Target: KdsC, the 3-deoxy-D-manno-octulosonate 8-phosphate phosphatase from Gemmatimonadota, MPQTTARQIRLVVFDVDGVMTDGGIYMGEAGDGNPLELKRFNVQDGLGIKFLQAANLQVALLSGRVSEATRMRAAELGVRDVFQDAGARKIPVLQRLLDARGLGWSAVALLGDDLADLPVLRRVGLPATVADAAPEVLRVAAWQSTRRGGHGAVREFVEALLRARGEWTGLVDEYCRKRSG
Starting design, a nanobody: QVQLVETGGGLVQTGGSLRLSCKASGRITDNAVFGWFRQAPGKERDFVAKIGLFLDVTTYADSVKGRFTISRDNASNMVYLLMNNLKPEDTAVYYCAAPNLLSGSGLRPDEYDYWGQGTQVTVSS

Structure prediction before any mutation:
């Protein structure tokens, strides 16, 4: 990951299914008859997202699926910028966010895994993907994790980004110091 | 719901010091941020300083860097703003603020959801 590219990043965007999860969806019915959808999130990924926030990087979740599990996970991690659009029209959604923040596409890193991510991956300054991404995504990505989606790929990306920015070691030292008291 | 109450404002001479306190109550996540903002008469609220709860990372406005120190006490849910070498241009109502969820850089007032009532700081010549 080039240092100049990493240092330009101000906003980190994650797809949810297949990136923060393994793409599995557990579907059922709640006791009141309403649809129920469960997702499994990785704990190491969550800590990674907190490190991004501590580094003063903005974080957004961008999903082509509407899910209560995603809202709950975002709330747990303190992330407000959660965009769930069943039409998977990711360019208009992200463009509105960029306009609101005064950011260009070159300031965006996006971790995606599948065909719905291709339009935004072709626009962002740092297109990134996971080990088990679709072949079309692999061909446009500038960085790929060795870990699979839902199995630490987000954490691996965060570490790579913050190392390339020269910030990882200092943040880890601060984390350890705060837990040593 | 988060409630914020500022104390410690007052009248002080140029070159003096004050310590503002913000008591936070309610549910606070471990990666929350607390900010101090100020509003001079006839102006918009301006960023002063912020501190993150996860790693205690601090950020300051250029106009106060080196003079003001933001800090916190986890045990009491207190956030402090130590203001040294005060100048007449520091005269303002000072507000403690917190977001419900993190959005943006944390430098803009519209990124914060909970606000205290404010405490007046007046720096005389």
């Amino acid at each position: 990951m080039p240092q100049t590219t990493a240092r330009q990043i101000r906003l980190v965007v994650f797809d949810v299914d297949g990136v923060m999860t393994d793409g599995g969806i557990y579907m059922g019915e709640a006791g009141d008859g309403n649809p129920l959808e469960l997702k499994r999130f990785n704990v190491q990924d969550g800590l990674g997202i907190k490190f991004l926030q501590a580094a003063n990087l903005q974080v957004a979740l961008l999903s082509g699926r509407v899910s209560e599990a995603t809202r709950m996970r975002a709330a747990e991690l303190g992330v407000r910028d959660v965009f769930q659009d069943a039409g998977a029209r990711k360019i208009p959604v992200l463009q509105r966010l960029l306009d609101a923040r005064g950011l260009g596409w070159s300031a965006v890193a996006l971790l995606g895994d599948d065909l719905a991510d291709l339009p935004v991956l072709r626009r962002v300054g740092l297109p990134a993907t996971v080990a088990d991404a679709a072949p079309e995504v692999l061909r446009v990505a500038a960085w790929q994790s060795t870990r699979r989606g839902g199995h630490g790929a987000v954490r691996e990306f965060v570490e790579a980004l913050l190392r390339a920015r020269g910030e990882w070691t200092g943040l880890v030292d601060e984390y350890c110091r705060k837990r040593s008291g | 719901q988060v409630q914020l109450v500022e104390t410690g404002g007052g009248l002080v001479q140029t070159g003096g010091s004050l310590r503002l306190s913000c008591k936070a109550s309610g549910r606070i996540t471990d990666n929350a941020v607390f900010g101090w903002f100020r509003q001079a008469p006839g102006k918009e609220r301006d960023f002063v300083a912020k501190i993150g709860l996860f790693l205690d990372v601090t950020t300051y406005a250029d106009s106060v860097k080196g003079r003001f120190t933001i800090s916190r006490d986890n045990a009491s849910n207190m956030v402090y703003l130590l203001m040294n070498n005060l100048k007449p241009e520091d005269t303002a109502v000072y507000y403690c603020a917190a977001p419900n969820l993190l959005s943006g850089s944390g430098l803009r007032p519209d990124e914060y959801d909970y606000w205290g009532q404010g405490t007046q700081v007046t720096v005389s010549s």

Every structure described here is modelled, and every reported effect on binding comes from a computational interface score, not from an experiment. Residues are numbered sequentially along each chain.

### Step 1: G104T and D113R

Two CDR3 mutations, G104T and D113R, were made together in the starting design. As a result of G104T with D113R, predicted affinity decreased by a large margin, so the starting design remained the parent sequence. Before the change, binder G104 made only slight contact with target Q58, D81 and R101, while binder D113 formed a salt bridge with target R80. The model did not settle on a reliable placement for the variant, so its new contacts cannot be read. A likely contributor is charge: arginine at 113 would face target R80 with a like charge instead of an opposite one. The pair was not separated, so the share due to G104T is unknown.

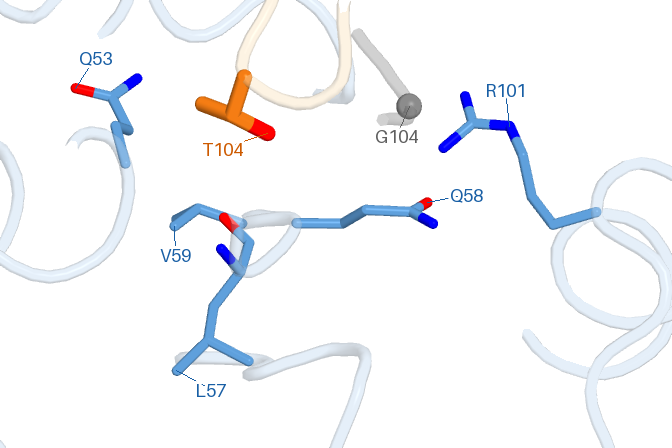
Close-up of G104T, with the old side chain in gray, the new one in orange and target residues, including Q58 and R101, in blue; the variant is laid onto the earlier pose. Only one of the repeated predictions is pictured each time, with dashes for its possible hydrogen bonds; the text counts only contacts that most of the models share.

### Step 2: L102W and D113E

The next pair, also in CDR3, was L102W and D113E. Annotation for L102W with D113E: predicted to be affinity-reducing, and plainly so. The parent sequence was kept. In it, the side chain of binder L102 lay against target Q53, while its backbone hydrogen-bonded with the backbone of target G78 and R80. D113 held its salt bridge with R80. The variant gave no dependable pose to compare. Glutamate keeps the negative charge at 113, so charge alone does not account for the drop; the much larger tryptophan may have been hard to accommodate beside Q53. That remains an inference, since the two mutations were tested only together.

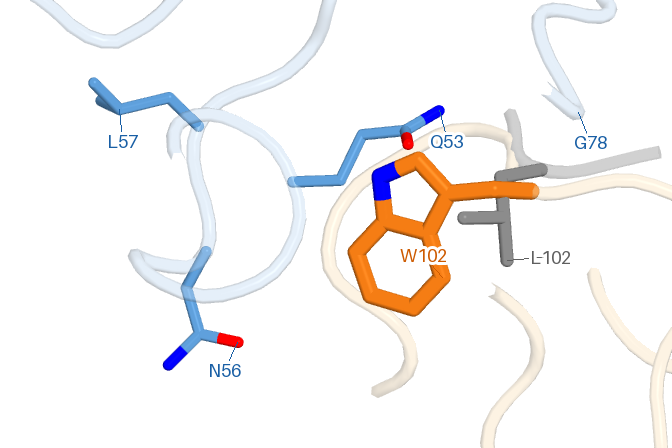
Close-up of L102W near target Q53, N56, L57 and G78.

### Step 3: L55F

L55F was a single mutation in CDR2. Entry for L55F: relative to the parent sequence, predicted binding deteriorated greatly, and the mutation was not carried forward. Binder L55 had been in contact with target A54, L171, E174 and Y175, a mostly nonpolar patch edged by one acidic residue. No trustworthy arrangement emerged for phenylalanine at this position. Both side chains are hydrophobic, so the loss probably reflects size: the bulkier ring may not fit where leucine did.

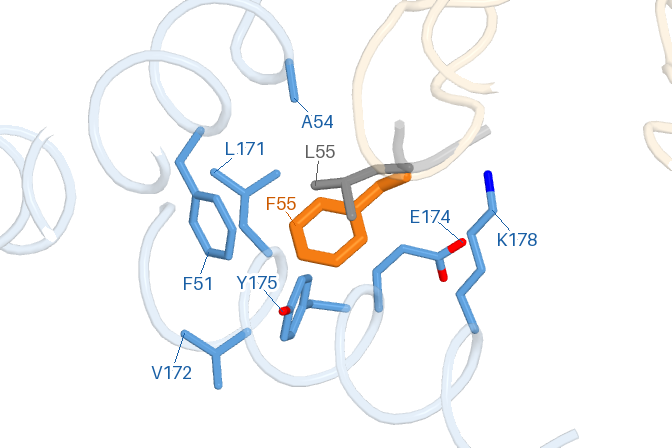
Close-up of L55F near target A54, L171, E174 and Y175, with the variant laid onto the earlier pose.

### Step 4: G52L and S105P

This step joined G52L in CDR2 to S105P in CDR3. With both mutations made, the binder was predicted to bind the target much better, and the pair was carried into a new parent sequence. G52 had made no lasting contact with the target; L52 settled against target Q53 and A54. Position 105 grazed target Q58 both before and after. Elsewhere, binder V57 gained contact with A54, and two like-charge pairings were no longer seen, D56 with target E174 and R72 with target K178. One favorable contact also went, the backbone hydrogen bond from L53 to K178. The added nonpolar surface at 52 probably helped, but the contribution of S105P was not isolated.

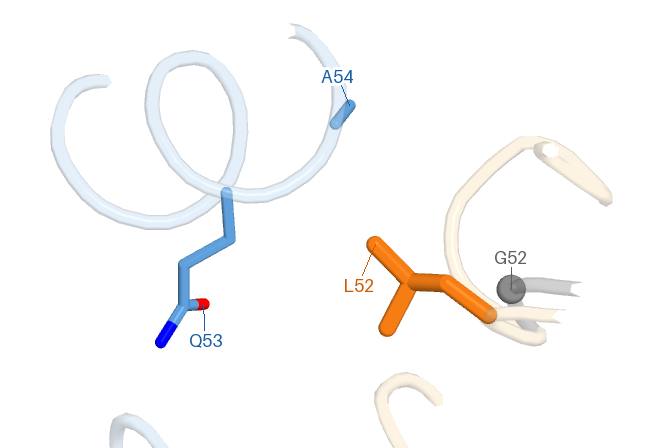
Close-up of G52L near target Q53 and A54.

### Step 5: G106L

G106L was a single mutation in CDR3. Judged against the parent sequence, G106L was predicted to confer improved binding to the target, and it was carried forward. Yet position 106 touched nothing on the target, either as glycine or as leucine. The one recorded difference lay nearby, where binder L102 gained contact with target G78. Any benefit would therefore have to be indirect, perhaps through the loop itself, and the contacts do not establish how.

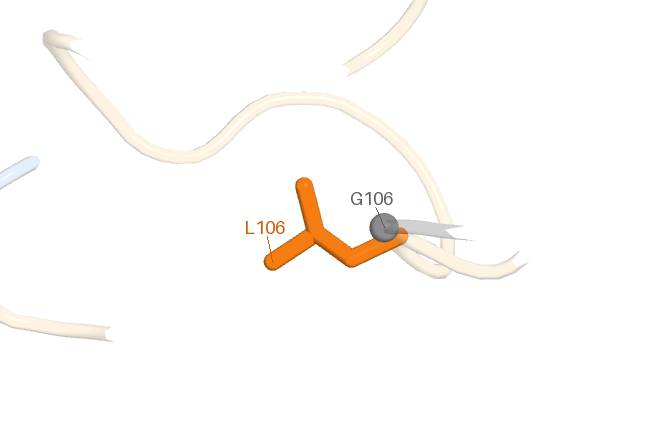
Close-up of G106L, where no target residue is close enough to be drawn.

### Step 6: L102F and S103D

Two neighboring CDR3 residues changed together, L102F and S103D. Predicted binding to the target after L102F with S103D: greatly reduced, tentatively. The parent sequence stood. In it, L102 rested against target Q53 and G78 and kept its backbone hydrogen bonds with G78 and R80, while S103 lay against R80 and hydrogen-bonded to D81 and R101. The modelled variant had no well-defined pose. Aspartate at 103 would bring a negative charge close to target D81, a plausible source of trouble, although R80 and R101 nearby are positive. Which mutation did more harm cannot be told.

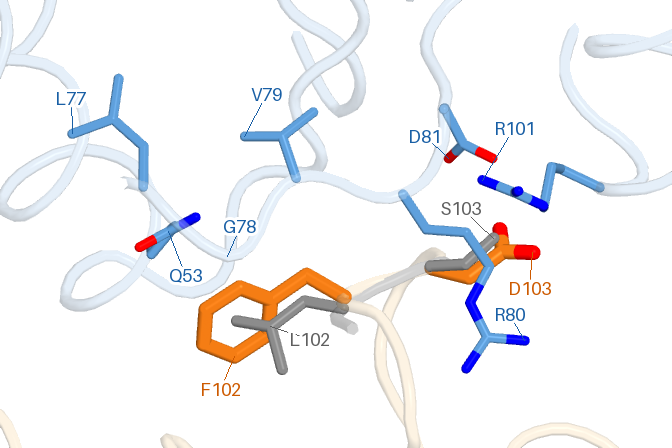
Close-up of L102F and S103D near target Q53, G78, R80, D81 and R101, with the variant laid onto the earlier pose.

### Step 7: F54L and T59K

F54L and T59K, both in CDR2, were introduced together. As a result of F54L with T59K, predicted affinity decreased sharply, and neither mutation was kept. Binder F54 had the broadest nonpolar contact of the loop, reaching target L47, K50, F51, A54 and Y175. T59 only skimmed target N56. Neither replacement could be placed with confidence. Leucine is hydrophobic but smaller than phenylalanine and lacks its aromatic ring, so it probably covered this patch less well. The effect of T59K was not separated from that of F54L.

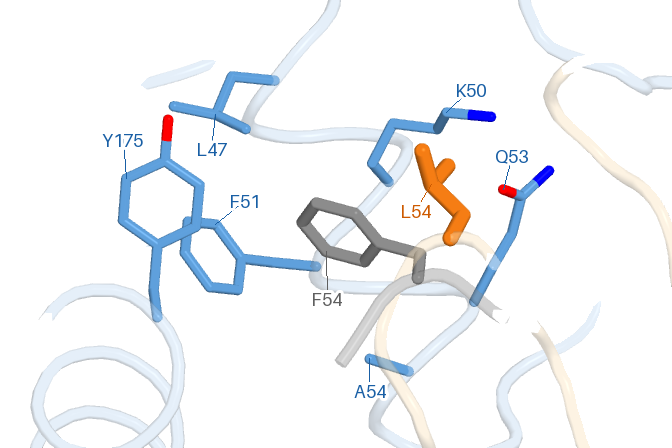
Close-up of F54L near target L47, K50, F51, A54 and Y175, with the variant laid onto the earlier pose.

### Step 8: L52S and F54V

The CDR2 mutations L52S and F54V were made as a pair. Annotation for L52S with F54V: predicted to be strongly affinity-reducing. The parent sequence was unchanged. Both positions had supplied nonpolar contact, L52 to target Q53 and A54, and F54 to L47, K50, F51, A54 and Y175. The variant's pose was too uncertain to show what replaced those contacts. Serine is small and polar, and valine is much smaller than phenylalanine, so the pair likely gave up hydrophobic surface at two places at once. The result does not divide the loss between them.

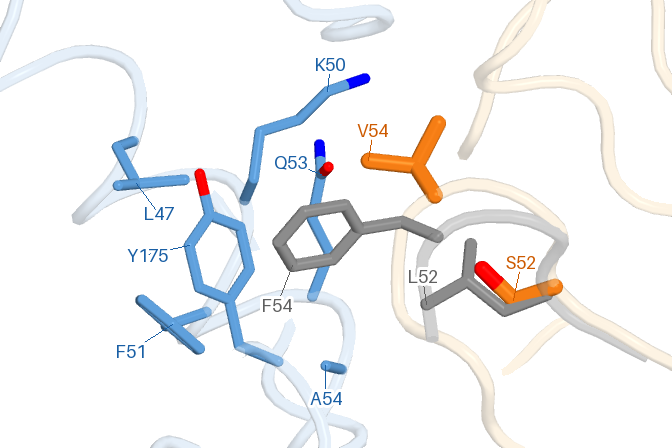
Close-up of F54V and L52S near target L47, F51, Q53, A54 and Y175, with the variant laid onto the earlier pose.

### Step 9: P99V

P99V was a single mutation in CDR3. Entry for P99V: relative to the parent sequence, predicted binding improved, and the mutation was carried forward. P99 had no steady contact with the target, and V99 made only a faint one with target R80. Around it, the account was mixed: binder N31 gained a hydrogen bond to target Q53, while L101 lost its contact with V79 and L102 lost its contact with G78. The new hydrogen bond may have contributed, but these changes do not clearly explain the gain.

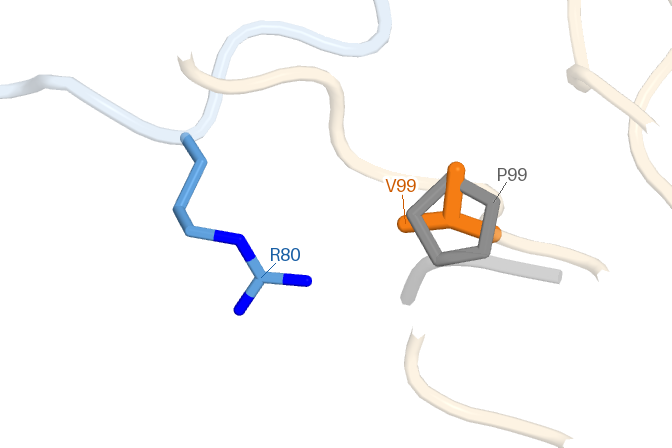
Close-up of P99V near target R80.

### Step 10: F54M

F54M tested one CDR2 position alone. With F54M made, the binder was predicted to bind the target much worse, so F54 stayed in the parent sequence. Phenylalanine there had been in contact with target L47, K50, F51, A54 and Y175. The model offered no firm placement for methionine. Methionine is hydrophobic and fairly long, so the result suggests that nonpolar character alone was not enough and that the aromatic ring mattered.

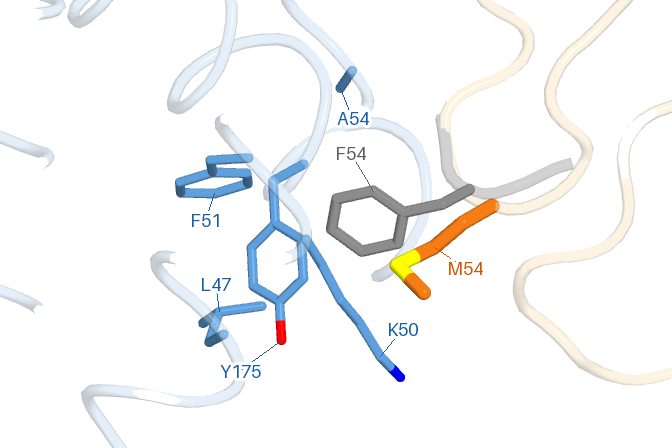
Close-up of F54M near target L47, K50, F51, A54 and Y175, with the variant laid onto the earlier pose.

### Step 11: T59I and G104L

T59I in CDR2 was combined with G104L in CDR3. Judged against the parent sequence, T59I with G104L was predicted to confer diminished binding to the target, and the pair was dropped. I59 touched target N56 as lightly as T59 had. L104 gained real contact with Q53 and N56, where G104 had only grazed Q58, D81 and R101. Other contacts were lost: L52 with Q53, and S103 with R80 and, by hydrogen bond, with R101. The larger side chain at 104 may have displaced its neighbors, though T59I was not tested separately.

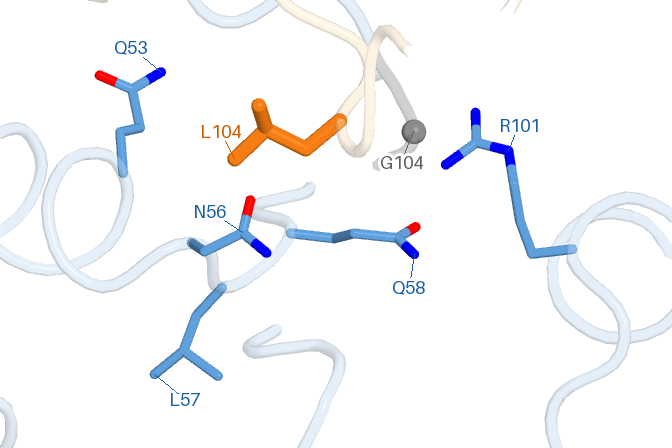
Close-up of G104L near target Q53, N56, Q58 and R101.

### Step 12: G104S

G104S was a single CDR3 mutation. Predicted binding to the target after G104S: greatly reduced, tentatively. Glycine was retained. S104 gained contact with target Q58, but binder S103 lost its hydrogen bonds to D81 and R101, and L52 lost contact with Q53. Even a small added side chain at 104 appeared to cost more than its own contact returned.

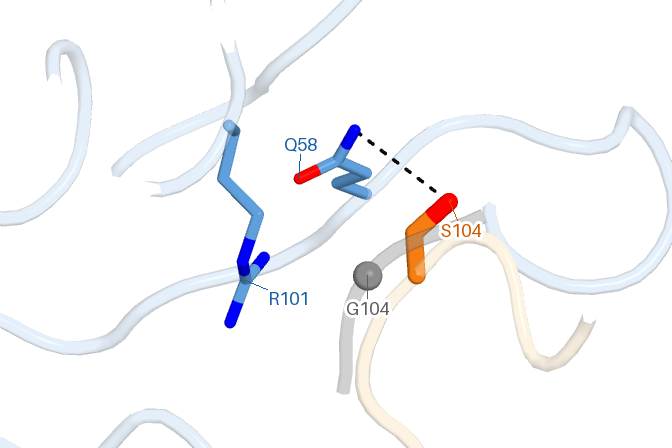
Close-up of G104S near target Q58 and R101.

### Step 13: L55T

L55T was a single mutation in CDR2. As a result of L55T, predicted affinity decreased by a large margin, and L55 was retained. In the parent sequence, L55 now lay against target F51, E174 and Y175. The threonine variant lacked a pose firm enough to interpret. Threonine is smaller and more polar than leucine, which probably suited the two aromatic neighbors less well.

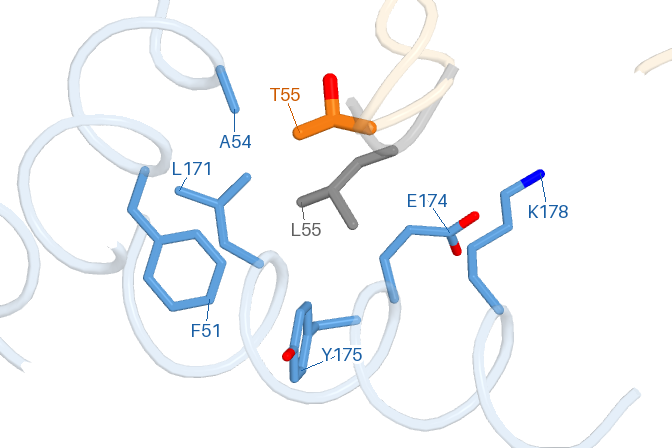
Close-up of L55T near target F51, E174 and Y175, with the variant laid onto the earlier pose.

### Step 14: V57I

V57I, another single CDR2 mutation, exchanged one branched hydrophobic residue for a slightly larger one. Annotation for V57I: predicted to be affinity-neutral. The parent sequence was kept as it was. Both V57 and I57 made contact with target A54, and no other contact changed. The close similarity of the two side chains is a sufficient explanation.

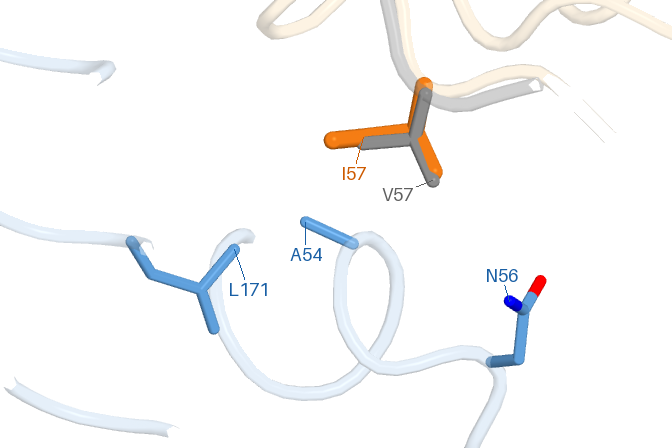
Close-up of V57I near target A54, N56 and L171.

### Step 15: V57Q and L101F

V57Q in CDR2 was paired with L101F in CDR3. Entry for V57Q with L101F: relative to the parent sequence, predicted binding deteriorated, and neither mutation was adopted. The listed contacts give little reason. Q57 still met target A54, and F101 kept both the contacts of L101 with A75, G78 and R80 and its backbone hydrogen bond to R80. Binder K50 even gained a hydrogen bond to target N56. Placing polar glutamine against alanine may have been unfavorable, but the pair leaves that open.

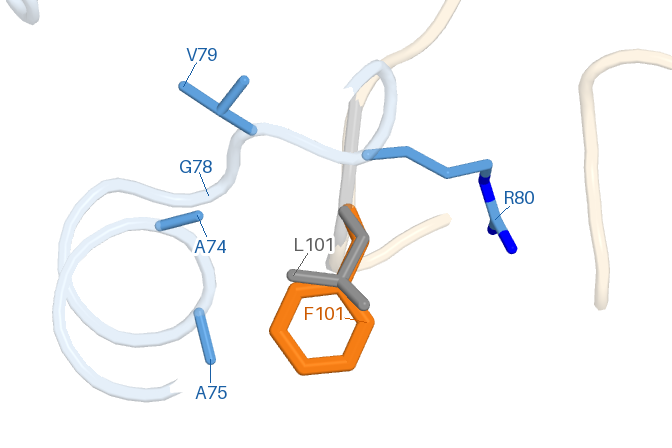
Close-up of L101F near target A75, G78 and R80.

### Step 16: L52V and T59I

L52V and T59I were made together in CDR2. With both mutations in place, the binder was predicted to bind the target worse, and the parent sequence was retained. V52 only brushed target Q53 and A54, where L52 had made fuller contact, and binder F54 lost its contact with A54. I59 met N56 as slightly as T59 had. Two gains, a hydrogen bond from binder K50 to N56 and contact between L55 and L171, did not offset the decline. Valine's shorter side chain probably accounts for the weaker contact at 52, but T59I may also have played a part.

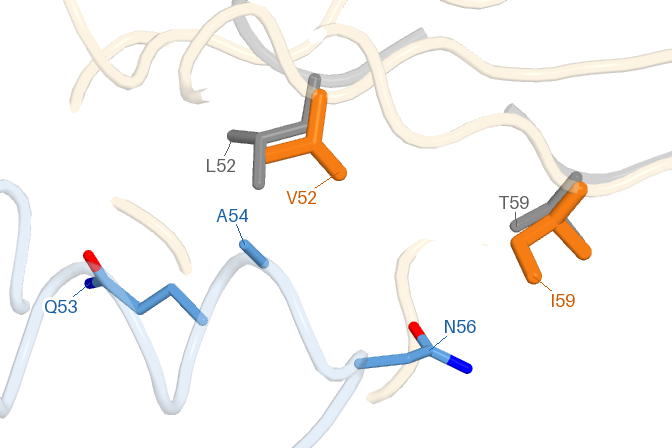
Close-up of L52V and T59I near target Q53, A54 and N56.

### The best design and what this target wants

The best design overall was the parent sequence set at step 9, carrying G52L, S105P, G106L and P99V. It was predicted to bind much better than the starting design.

Final design: QVQLVETGGGLVQTGGSLRLSCKASGRITDNAVFGWFRQAPGKERDFVAKILLFLDVTTYADSVKGRFTISRDNASNMVYLLMNNLKPEDTAVYYCAAVNLLSGPLLRPDEYDYWGQGTQVTVSS

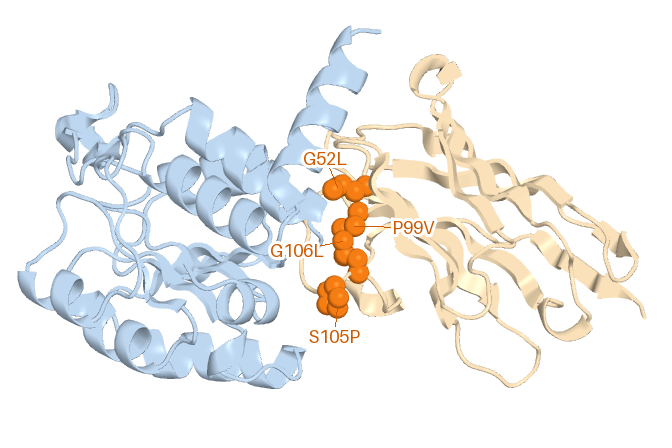
The whole modelled complex, with the target in pale blue, the binder in pale orange and the side chains that differ from the start as orange spheres.

The predictions favor a hydrophobic CDR2 surface against the target's helices. Position 54 wants phenylalanine: methionine failed to replace it when tested alone, and leucine and valine fared no better in pairs. Position 55 wants leucine, since both a larger aromatic and a smaller, more polar residue were predicted to be much worse. Position 52 appears to want leucine too, although every change there came with another mutation. At 57, valine and isoleucine were interchangeable; glutamine is doubtful.

In CDR3, glycine is favored at 104. Serine alone was predicted to be costly, and threonine and leucine also appeared in weaker pairs. Leucine at 102 and serine at 103 are worth keeping for their contacts with Q53, R80, D81 and R101, but their replacements were never isolated. The same caution covers L101. Leucine at 106 and valine at 99 were each favored alone, for reasons the contacts do not settle; proline at 105 was favored only alongside G52L.

Charge should complement the target's basic residues. Binder D30, D56 and D113 form modelled salt bridges with target K50, K178 and R80. D30 and D56 were never varied, and D113 was changed only in pairs, so keeping all three is a prudent choice, not a tested rule. What to avoid is trimming or adding polarity to the CDR2 hydrophobic surface, adding side chains at 104, and setting positive charge against R80. Position 59 remains unresolved, because its mutations always had partners.